# Designing a helical minibinder against a TIGR04076 family protein

The most distinctive residue of this site is an arginine on a target helix. It lies close to a second arginine from the target's C-terminal tail, and together they form a patch of positive charge that a binder has to answer. The target is a bacterial TIGR04076 family protein, and the binder is an 84-residue helical minibinder. Everything said here about structure and binding comes from computer prediction; none of it has been measured at the bench.

Target sequence: MDKDQMAKIIQNRLGLGDAEFQTIKKTPKFQRLFENISKSGRYHFVAEVVESKGCHSGHVKGQKLIFDSSGNLLTKECPERVCAFLMPNLTVMINAFFENLMNGRDPNEVMFNRTGCFDVGHACGGWGHVTLEMRAERR

Starting binder sequence: SKDLDIIAKQLVEIIKIGGSDGFQVFLDVIYLLEKYPGSKKVFKQVVKELEKYLKILQSTKDKDVVYEALFNVRDVLDEIDKNN

Predicted structure:
Amino acid sequence: MDKDQMAKIIQNRLGLGDAEFQTIKKTPKFQRLFENISKSGRYHFVAEVVESKGCHSGHVKGQKLIFDSSGNLLTKECPERVCAFLMPNLTVMINAFFENLMNGRDPNEVMFNRTGCFDVGHACGGWGHVTLEMRAERR
Amino acid sequence: SKDLDIIAKQLVEIIKIGGSDGFQVFLDVIYLLEKYPGSKKVFKQVVKELEKYLKILQSTKDKDVVYEALFNVRDVLDEIDKNN
């Protein structure tokens, strides 16, 4: 598949008309996407529970939440229940890994690879707390 | 080339049927084509496997069968990479 065929497939996936796409193709952000998107498909983003205290949703150490390189939660690869209060901080971390991928960097080159659920734990006036470690893994 | 034109048409249909999972198959194929540029062996292997799985995808509306087929074609594309 040549570059023009690849670009056409991306255009169709985005639902863009020809004129709008010709404008977007010239942008630096499209050039970064075009250069890096195939390599990004090699990775999943994995959030692993590394500590769990008092989790009302039943998350336990060793459980994994799996996201594809486009940020989709792969529900068939996750626990039956996934607590919504994990998602705000995981979304922030997914963006950091995604930005590394789209700039051709090692996706794991991040300052913070651990986060937690929205609850702050009993010792801090909350109820419980789940700690997660996020990483990009080759598929 | 003829193989690249066939692959492009196959991927359009795979994405149409598979949505986001079909798009991940497209990313896998682009990765292979970029890693093995001009390899007629790799291109023919990709055409063959995409044809096989596209027939499965076109033969059903069962979402679990579609999901499994898309998952399996990604594994086969990984094996093509490992063996080249």
């Amino acid at each position: 598949m040549d570059k023009d065929q690849m670009a056409k497939i991306i255009q169709n996936r985005l639902g863009l008309g020809d004129a709008e796409f010709q404008t977007i193709k010239k942008t630096p952000k499209f050039q970064r996407l075009f250069e890096n998107i195939s390599k990004s498909g090699r990775y999943h983003f994995v959030a692993e529970v590394v500590e769990s205290k008092g989790c009302h949703s039943g998350h336990v150490k060793g459980q994994k939440l799996i996201f594809d390189s486009s940020g989709n939660l792969l529900t068939k690869e996750c626990p039956e229940r996934v607590c919504a209060f994990l998602m705000p901080n995981l979304t922030v971390m997914i963006n950091a890994f995604f930005e590394n991928l789209m700039n051709g960097r090692d996706p794991n080159e991040v300052m913070f690879n651990r986060t937690g659920c929205f609850d702050v734990g009993h010792a801090c006036g909350g109820w419980g707390h789940v700690t997660l470690e996020m990483r990009a893994e080759r598929r | 080339s003829k193989d690249l034109d066939i692959i492009a048409k196959q991927l359009v249909e795979i994405i149409k049927i598979g949505g986001s999972d079909g798009f991940q198959v497209f990313l896998d194929v682009i990765y292979l084509l970029e890693k093995y540029p001009g390899s007629k062996k790799v291109f023919k292997q990709v055409v063959k496997e995409l044809e096989k799985y596209l027939k499965i995808l076109q033969s059903t509306k069962d979402k679990d069968v579609v999901y499994e087929a898309l998952f399996n074609v990604r594994d086969v594309l990984d094996e093509i990479d490992k063996n080249n």

The two arginines are Arg42 and Arg139 of the target. In the starting model, binder residues Asp28, Asp75 and Asp78 form salt bridges with them. Next to this patch, binder helices 1 and 2 cover a greasier surface made by target residues Met1, Met6, Ile9, Ile10 and Ile37. Binder helix 4 reaches target residues Lys76 and Glu77. The starting design is the first parent sequence, and each variant below is compared with the parent sequence of its moment.

## The surface around Ile37 and Gly41

The first variant carries the mutation Leu27 to Tyr, in the middle of binder helix 2, and is expected to be a weaker binder. Leu27 packs against target Ile37 and Gly41; Tyr27 keeps Ile37 but loses Gly41. Nearby, binder Phe23 loses Ile37 and Phe26 loses Ile10, while Tyr31 gains a hydrogen bond to target Arg138. A likely reason is that the bulkier ring fits poorly here and disturbs its neighbors. The parent sequence stays as it was.

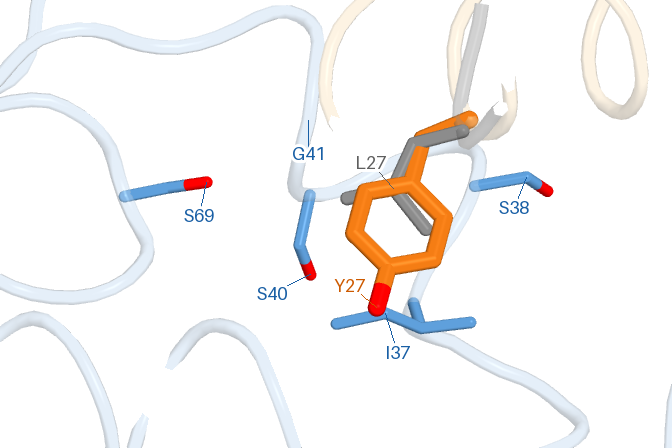
Leu27 to Tyr on the binder, old side chain in gray and new one in orange, with target residues Ile37, Ser38 and Gly41 among those in blue. Throughout, dashed lines are the polar contacts of just the one model drawn; the text goes by what most predictions agree on, which may be fewer bonds.

At the same position, Leu27 to Arg is predicted to be very harmful. The model finds no reliable placement for this variant, so there are no new contacts to read. What is clear is the chemistry: a greasy side chain that touched Ile37 and Gly41 is replaced by a long, charged one, probably a poor match for Ile37 and for a surface that already holds Arg42 and Arg139. Leu27 remains in the parent sequence.

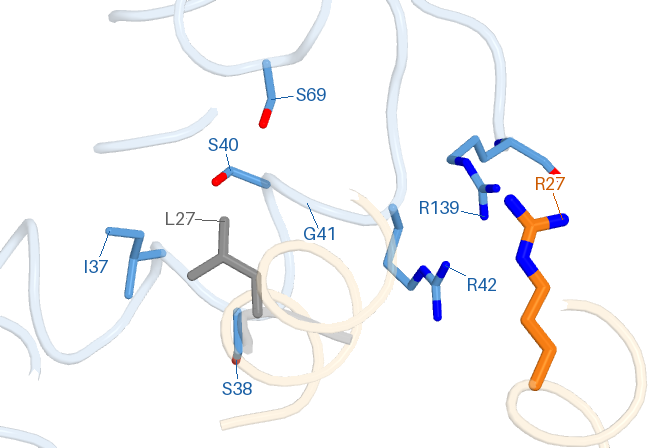
Leu27 to Arg, laid onto the parent's pose, near target residues Ile37, Gly41, Arg42 and Arg139.

## Polar contacts at Ser38 and Lys76

Glu34 to Gln, further along binder helix 2, is expected to make a much weaker binder. Glu34 hydrogen-bonds to target Ser38. Glutamine is almost the same size and can also hydrogen-bond, so that contact alone does not explain so large a drop, and the variant has no trustworthy pose to consult. The plain difference is the lost negative charge, which may matter on a target surface rich in lysine and arginine. The mutation is not kept.

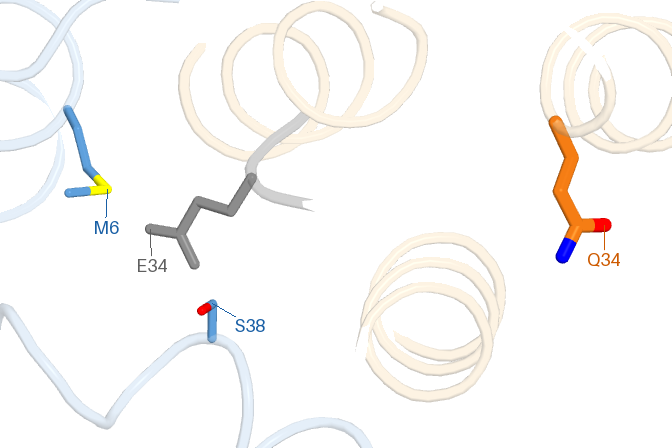
Glu34 to Gln, laid onto the parent's pose, with target residues Met6 and Ser38.

On binder helix 4, Asp64 to Ser is another mutation predicted to be very harmful. Asp64 forms a salt bridge with target Lys76. Serine is small and uncharged, so it cannot replace that charge pairing, which is the likeliest reason for the loss. Again the variant's placement is too uncertain to show what takes over. Asp64 stays.

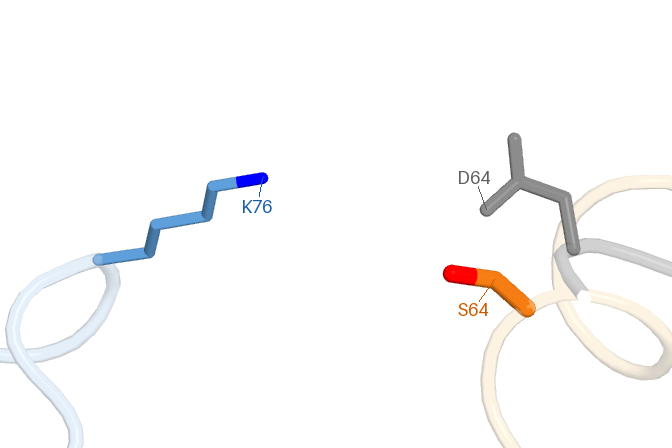
Asp64 to Ser on binder helix 4, facing target Lys76.

## Helix 4 beside Glu77

Phe71 to Lys, one helix 4 position that faces the edge of the site, is predicted to be helpful. Phe71 makes only marginal contact with target Arg139, whereas Lys71 forms a salt bridge with target Glu77. The new pairing of opposite charges probably accounts for the gain. Elsewhere, binder Gln24 adds a hydrogen bond to target Ser69, and binder Asp21 comes near target Asp68, a pair of like charges. This variant becomes the new parent sequence, so Lys71 is carried forward.

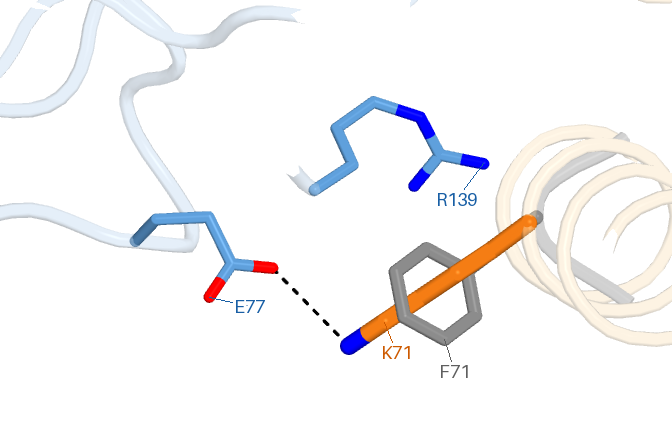
Phe71 to Lys on binder helix 4, with target residues Glu77 and Arg139.

The next variant combines Leu4 to Val, Leu27 to Tyr and Asp64 to Trp, and it is expected to be a much weaker binder. In the parent, Leu4 on helix 1 only grazes target Met1, Leu27 packs on Ile37 and Gly41, and Asp64 holds Lys76. No dependable pose emerges for the triple variant, so the damage cannot be divided among the three. Tyr27 was unfavorable alone, and tryptophan removes the charge that Asp64 offers to Lys76. The parent sequence is unchanged.

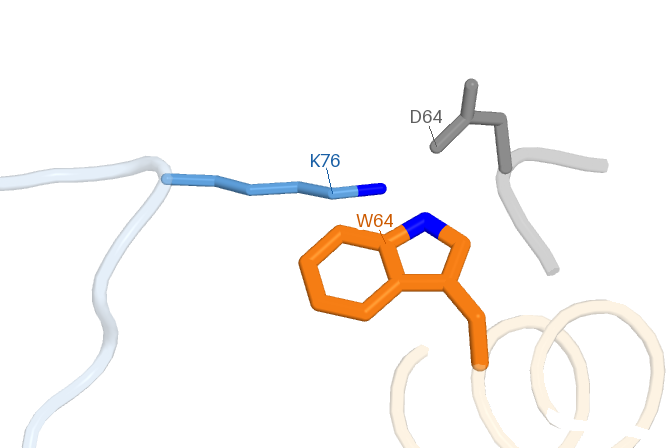
Asp64 to Trp, laid onto the parent's pose, with target Lys76.

## The greasy face from Met1 to Ile37

Phe23 to Tyr, Phe26 to Leu and Lys71 to Ile come together in a variant that is expected to bind less well. Tyr23 still packs on target Arg13 but no longer on Ile37. Leu26 keeps Met1 and Ile9 but loses Ile10. Ile71 has no lasting contact, so the salt bridge to Glu77 disappears, along with the hydrogen bond from binder Tyr67 to Glu77. Binder Leu33 gains Met1. Contact is lost at all three positions, and their shares cannot be separated. None of the mutations is kept.

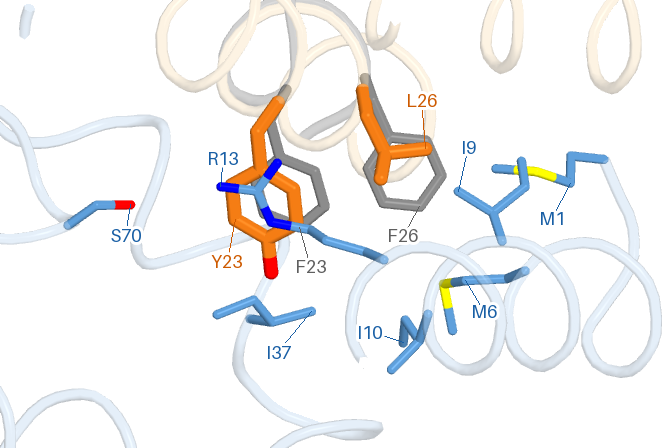
Phe26 to Leu and Phe23 to Tyr on binder helix 2, among target residues Met1, Ile9, Ile10, Arg13 and Ile37.

A further triple variant, with Phe23 to Trp, Gln24 to Met and Glu34 to Gln, is predicted to be a far weaker binder. Phe23 packs on Arg13 and Ile37, Gln24 packs on Asp68 and hydrogen-bonds to Ser69 and Ser70, and Glu34 hydrogen-bonds to Ser38. Without a reliable pose, the fate of these contacts is unknown. Gln34 was very harmful alone, which may be enough to explain the result; methionine also gives up the polar group facing the two serines. The parent sequence stands.

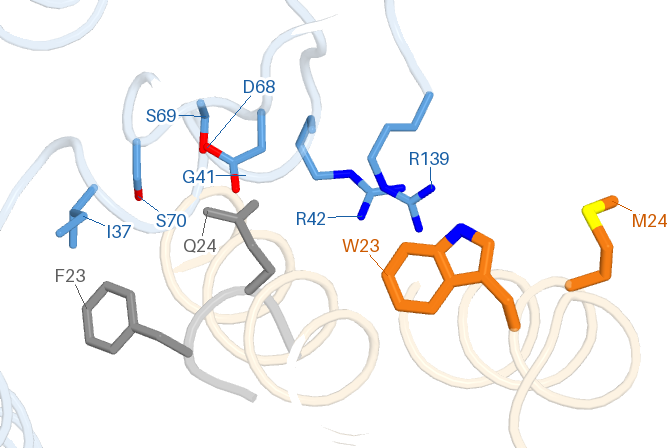
Gln24 to Met and Phe23 to Trp, laid onto the parent's pose, near target residues Ile37, Asp68, Ser69 and Ser70.

Leu27 to Ala is predicted to be harmless, with no clear change in binding. Ala27 still packs on Ile37, though it gives up Gly41. Around it the contacts rearrange: binder Leu11 moves from Met1 to Ile9, Val12 lets go of Ile9, Ile15 meets Arg13, and Ser20 exchanges its hydrogen bond to Arg13 for one to Asn72. Gains and losses seem to balance, and a small nonpolar residue appears to be tolerated here. With no clear advantage, the mutation is not carried forward.

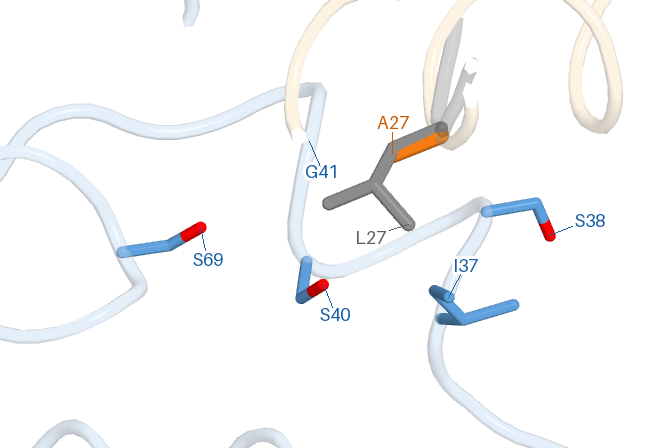
Leu27 to Ala on binder helix 2, with target residues Ile37, Ser38 and Gly41.

Ala8 to Glu, Ile15 to Val and Glu34 to Met make up a variant that is expected to be a much weaker binder. Ala8, on helix 1, packs on Met1 and Gln5; Glu8 gains a hydrogen bond to Gln5 but leaves Met1. Val15 packs on Arg13, which Ile15 only brushes. Met34 loses the hydrogen bond to Ser38. As with glutamine at position 34, a negative charge is gone, and this is a plausible contributor, though the variant does not isolate it. The parent sequence remains.

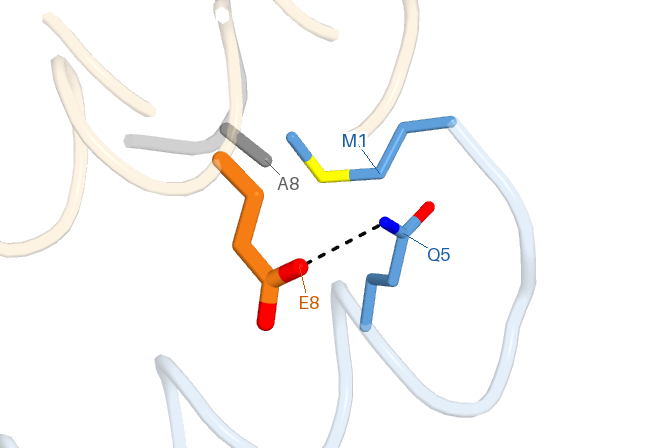
Ala8 to Glu on binder helix 1, with target residues Met1 and Gln5.

## Around Arg139 and Arg42

Lys71 to Trp leaves predicted binding about the same. Trp71 loses the salt bridge to Glu77 but packs on target His44, Glu77 and Arg139, and binder Asp75 now forms a salt bridge with Arg139. Gln24 drops its hydrogen bond to Ser69. The large aromatic surface may compensate for the lost charge pair. Lys71 is retained.

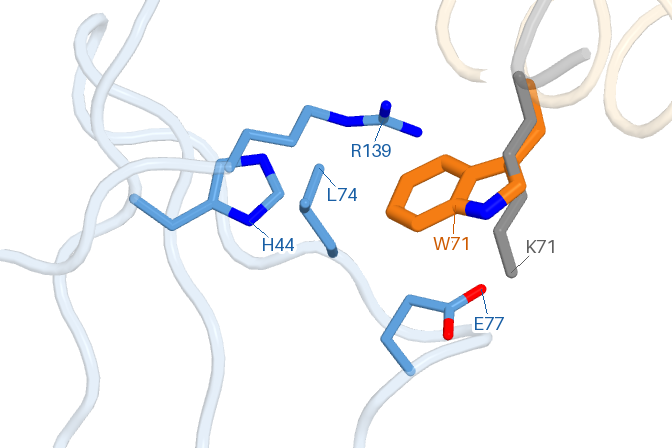
Lys71 to Trp on binder helix 4, among target residues His44, Glu77 and Arg139.

Asp28 to Glu, on helix 2, is predicted to be harmful. Asp28 forms salt bridges with both Arg42 and Arg139; Glu28 packs on Gly41 instead and holds neither arginine. The charge is the same, so the extra length of glutamate is the probable cause. Binder Leu11 also loses its packing on Met1. Asp28 stays in the parent sequence.

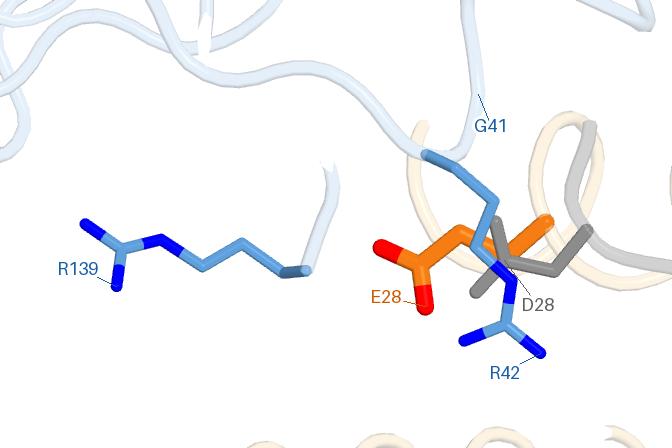
Asp28 to Glu on binder helix 2, with target residues Gly41, Arg42 and Arg139.

Glu51 to Lys reverses a charge on helix 3 and is predicted to be neutral. Neither side chain has a lasting contact with the target, which fits the lack of effect. A few contacts elsewhere do fade, including Leu11 on Met1 and Gln24 with Ser69, without a clear cost. The mutation is not adopted.

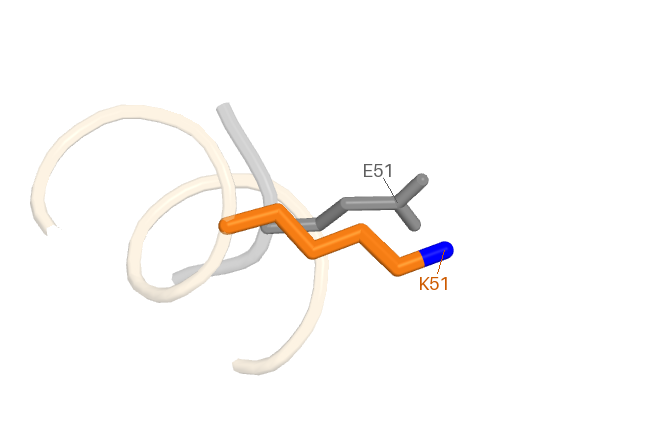
Glu51 to Lys on binder helix 3, where no target residue is close enough to be drawn.

Phe26 to Tyr, Asp28 to Glu and Asp64 to Tyr together are expected to give a far weaker binder. Tyr26 gains a hydrogen bond to the backbone of Met6 and packs on Met6, Ile9 and Ile10, but leaves Met1. Glu28 this time keeps both arginine salt bridges and also packs on Gly41. Tyr64 packs on Lys76 without the salt bridge, and binder Arg74 loses its hydrogen bond to the backbone of Gly41. The missing charge at position 64 is a reasonable suspect, but the three effects cannot be separated. The parent sequence is kept.

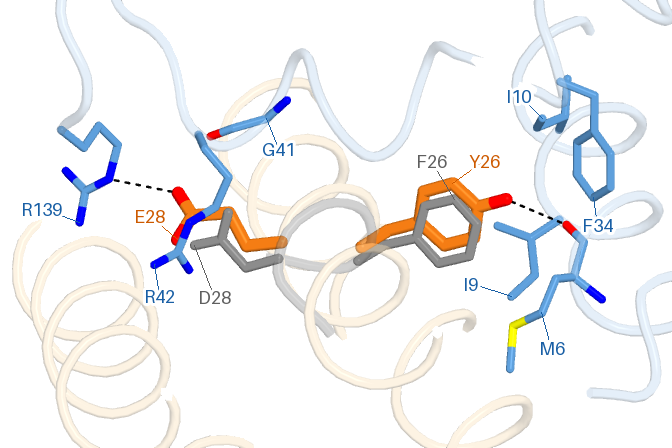
Phe26 to Tyr and Asp28 to Glu on binder helix 2, with target residues Met6, Ile9, Ile10, Arg42 and Arg139.

## The target's N-terminal end

Leu4 to Ser, Leu11 to Ala and Tyr36 to Asn form a variant that is expected to be a stronger binder. Ser4 hydrogen-bonds to the backbone of Met1 and Asp2 and to Gln5, and it packs on Met1, where Leu4 made only slight contact. Ala11 gives up most of the packing that Leu11 had on Met1. Position 36 lies in a loop and has no steady contact before or after. The new polar contacts of Ser4 are the most visible gain, but the credit belongs to the three together. All three enter the new parent sequence.

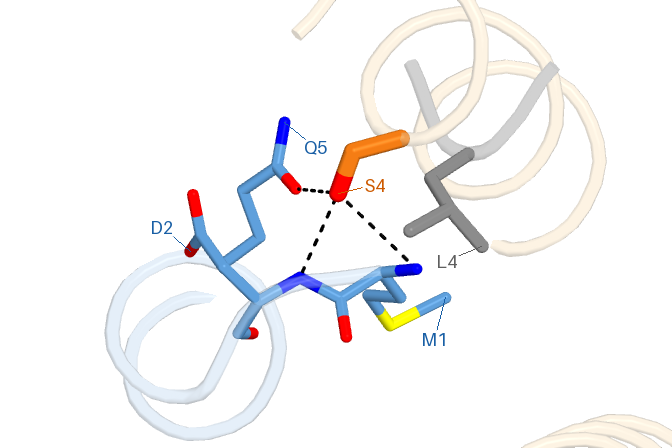
Leu4 to Ser on binder helix 1, with target residues Met1, Asp2 and Gln5.

Ile30 to Ala, on helix 2, is predicted to be helpful. Ile30 packs on Met6 and Ser38, and Ala30 keeps only Met6. Around it, however, Phe26 regains Ile10, Leu33 packs on Met1, and Glu34 adds a salt bridge with target Lys3. The smaller side chain may let these neighbors settle closer to the target. Ala30 joins the parent sequence.

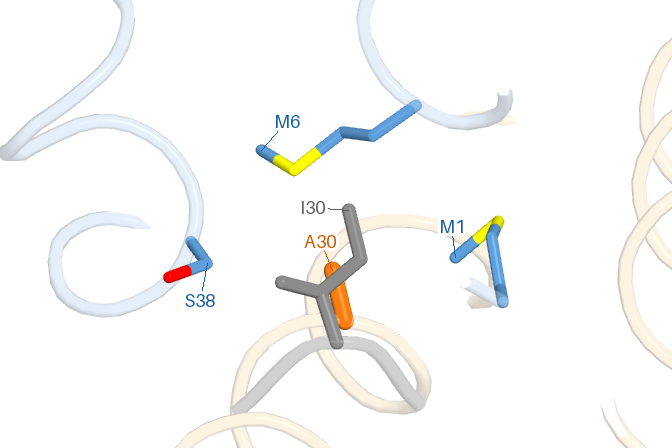
Ile30 to Ala on binder helix 2, with target residues Met1, Met6 and Ser38.

Val12 to Leu, Phe23 to Met and Gln24 to Asn combine in a variant that is predicted to be a weaker binder. Leu12 keeps Ile9 and adds target Asn12. Met23 keeps Arg13 but loses Ile37. Asn24 hydrogen-bonds to Asp68 but no longer to Ser69 or Ser70, perhaps because it is shorter than glutamine. Ser4 also loses Gln5, and Phe26 loses Ile10. No single mutation can be blamed, and the parent sequence is unchanged.

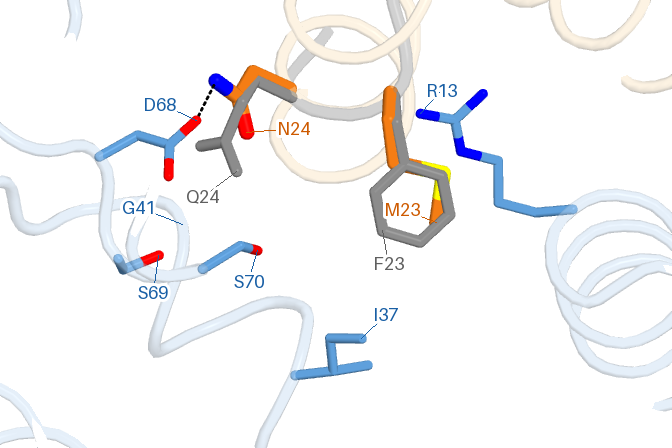
Gln24 to Asn and Phe23 to Met on binder helix 2, with target residues Arg13, Ile37, Asp68, Ser69 and Ser70.

## The best design and what this target wants

The best design is the parent sequence with Ser4, Ala11, Ala30, Asn36 and Lys71, and it is expected to be a much stronger binder than the starting design.

Final binder sequence: SKDSDIIAKQAVEIIKIGGSDGFQVFLDVAYLLEKNPGSKKVFKQVVKELEKYLKILQSTKDKDVVYEALKNVRDVLDEIDKNN

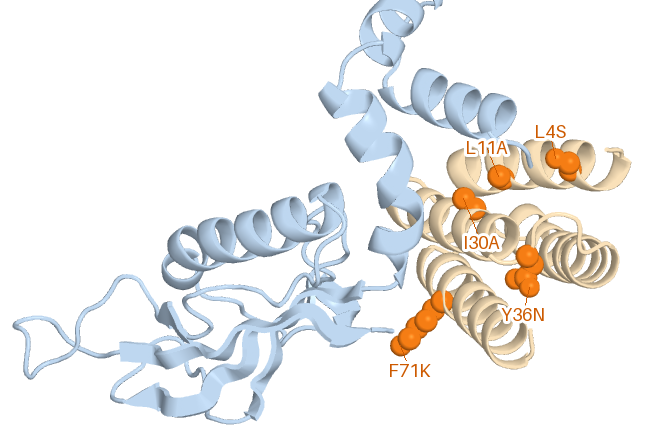
The whole final complex, target in pale blue and binder in pale orange, with the side chains that differ from the starting design shown as orange spheres.

The predictions favor a binder that answers the target's positive charges with well-placed acids. Asp64 is the clearest case: serine alone is very harmful, and tryptophan and tyrosine appear only in variants that fare badly. Glu34 likewise seems to need its negative charge, since glutamine alone is very costly and methionine appears in another poor variant. At position 28, aspartate is preferred to glutamate. Asp75, Asp78 and Asp81 complete the acidic group facing Arg42 and Arg139 in the final model, although none of them is tested directly.

On the greasy face, the predictions favor modest size on helix 2 at positions 27 and 30. Leucine or alanine suits position 27, while tyrosine and especially arginine do not; at position 30, alanine is better than isoleucine. Phe23 and Phe26 look worth keeping, because every variant that replaces either one is weaker, though always alongside other mutations. Gln24, which reaches Ser69 and Ser70, deserves the same cautious respect.

At the edges, position 71 favors lysine for Glu77, with tryptophan an equal alternative and phenylalanine weaker. Serine at position 4 looks promising for the target's N-terminal end, but its benefit is not separated from that of its two companions. Position 51 is away from the interface and tolerates a reversed charge. The main things to avoid are removing the acids at 34 and 64, and placing bulk or positive charge at position 27.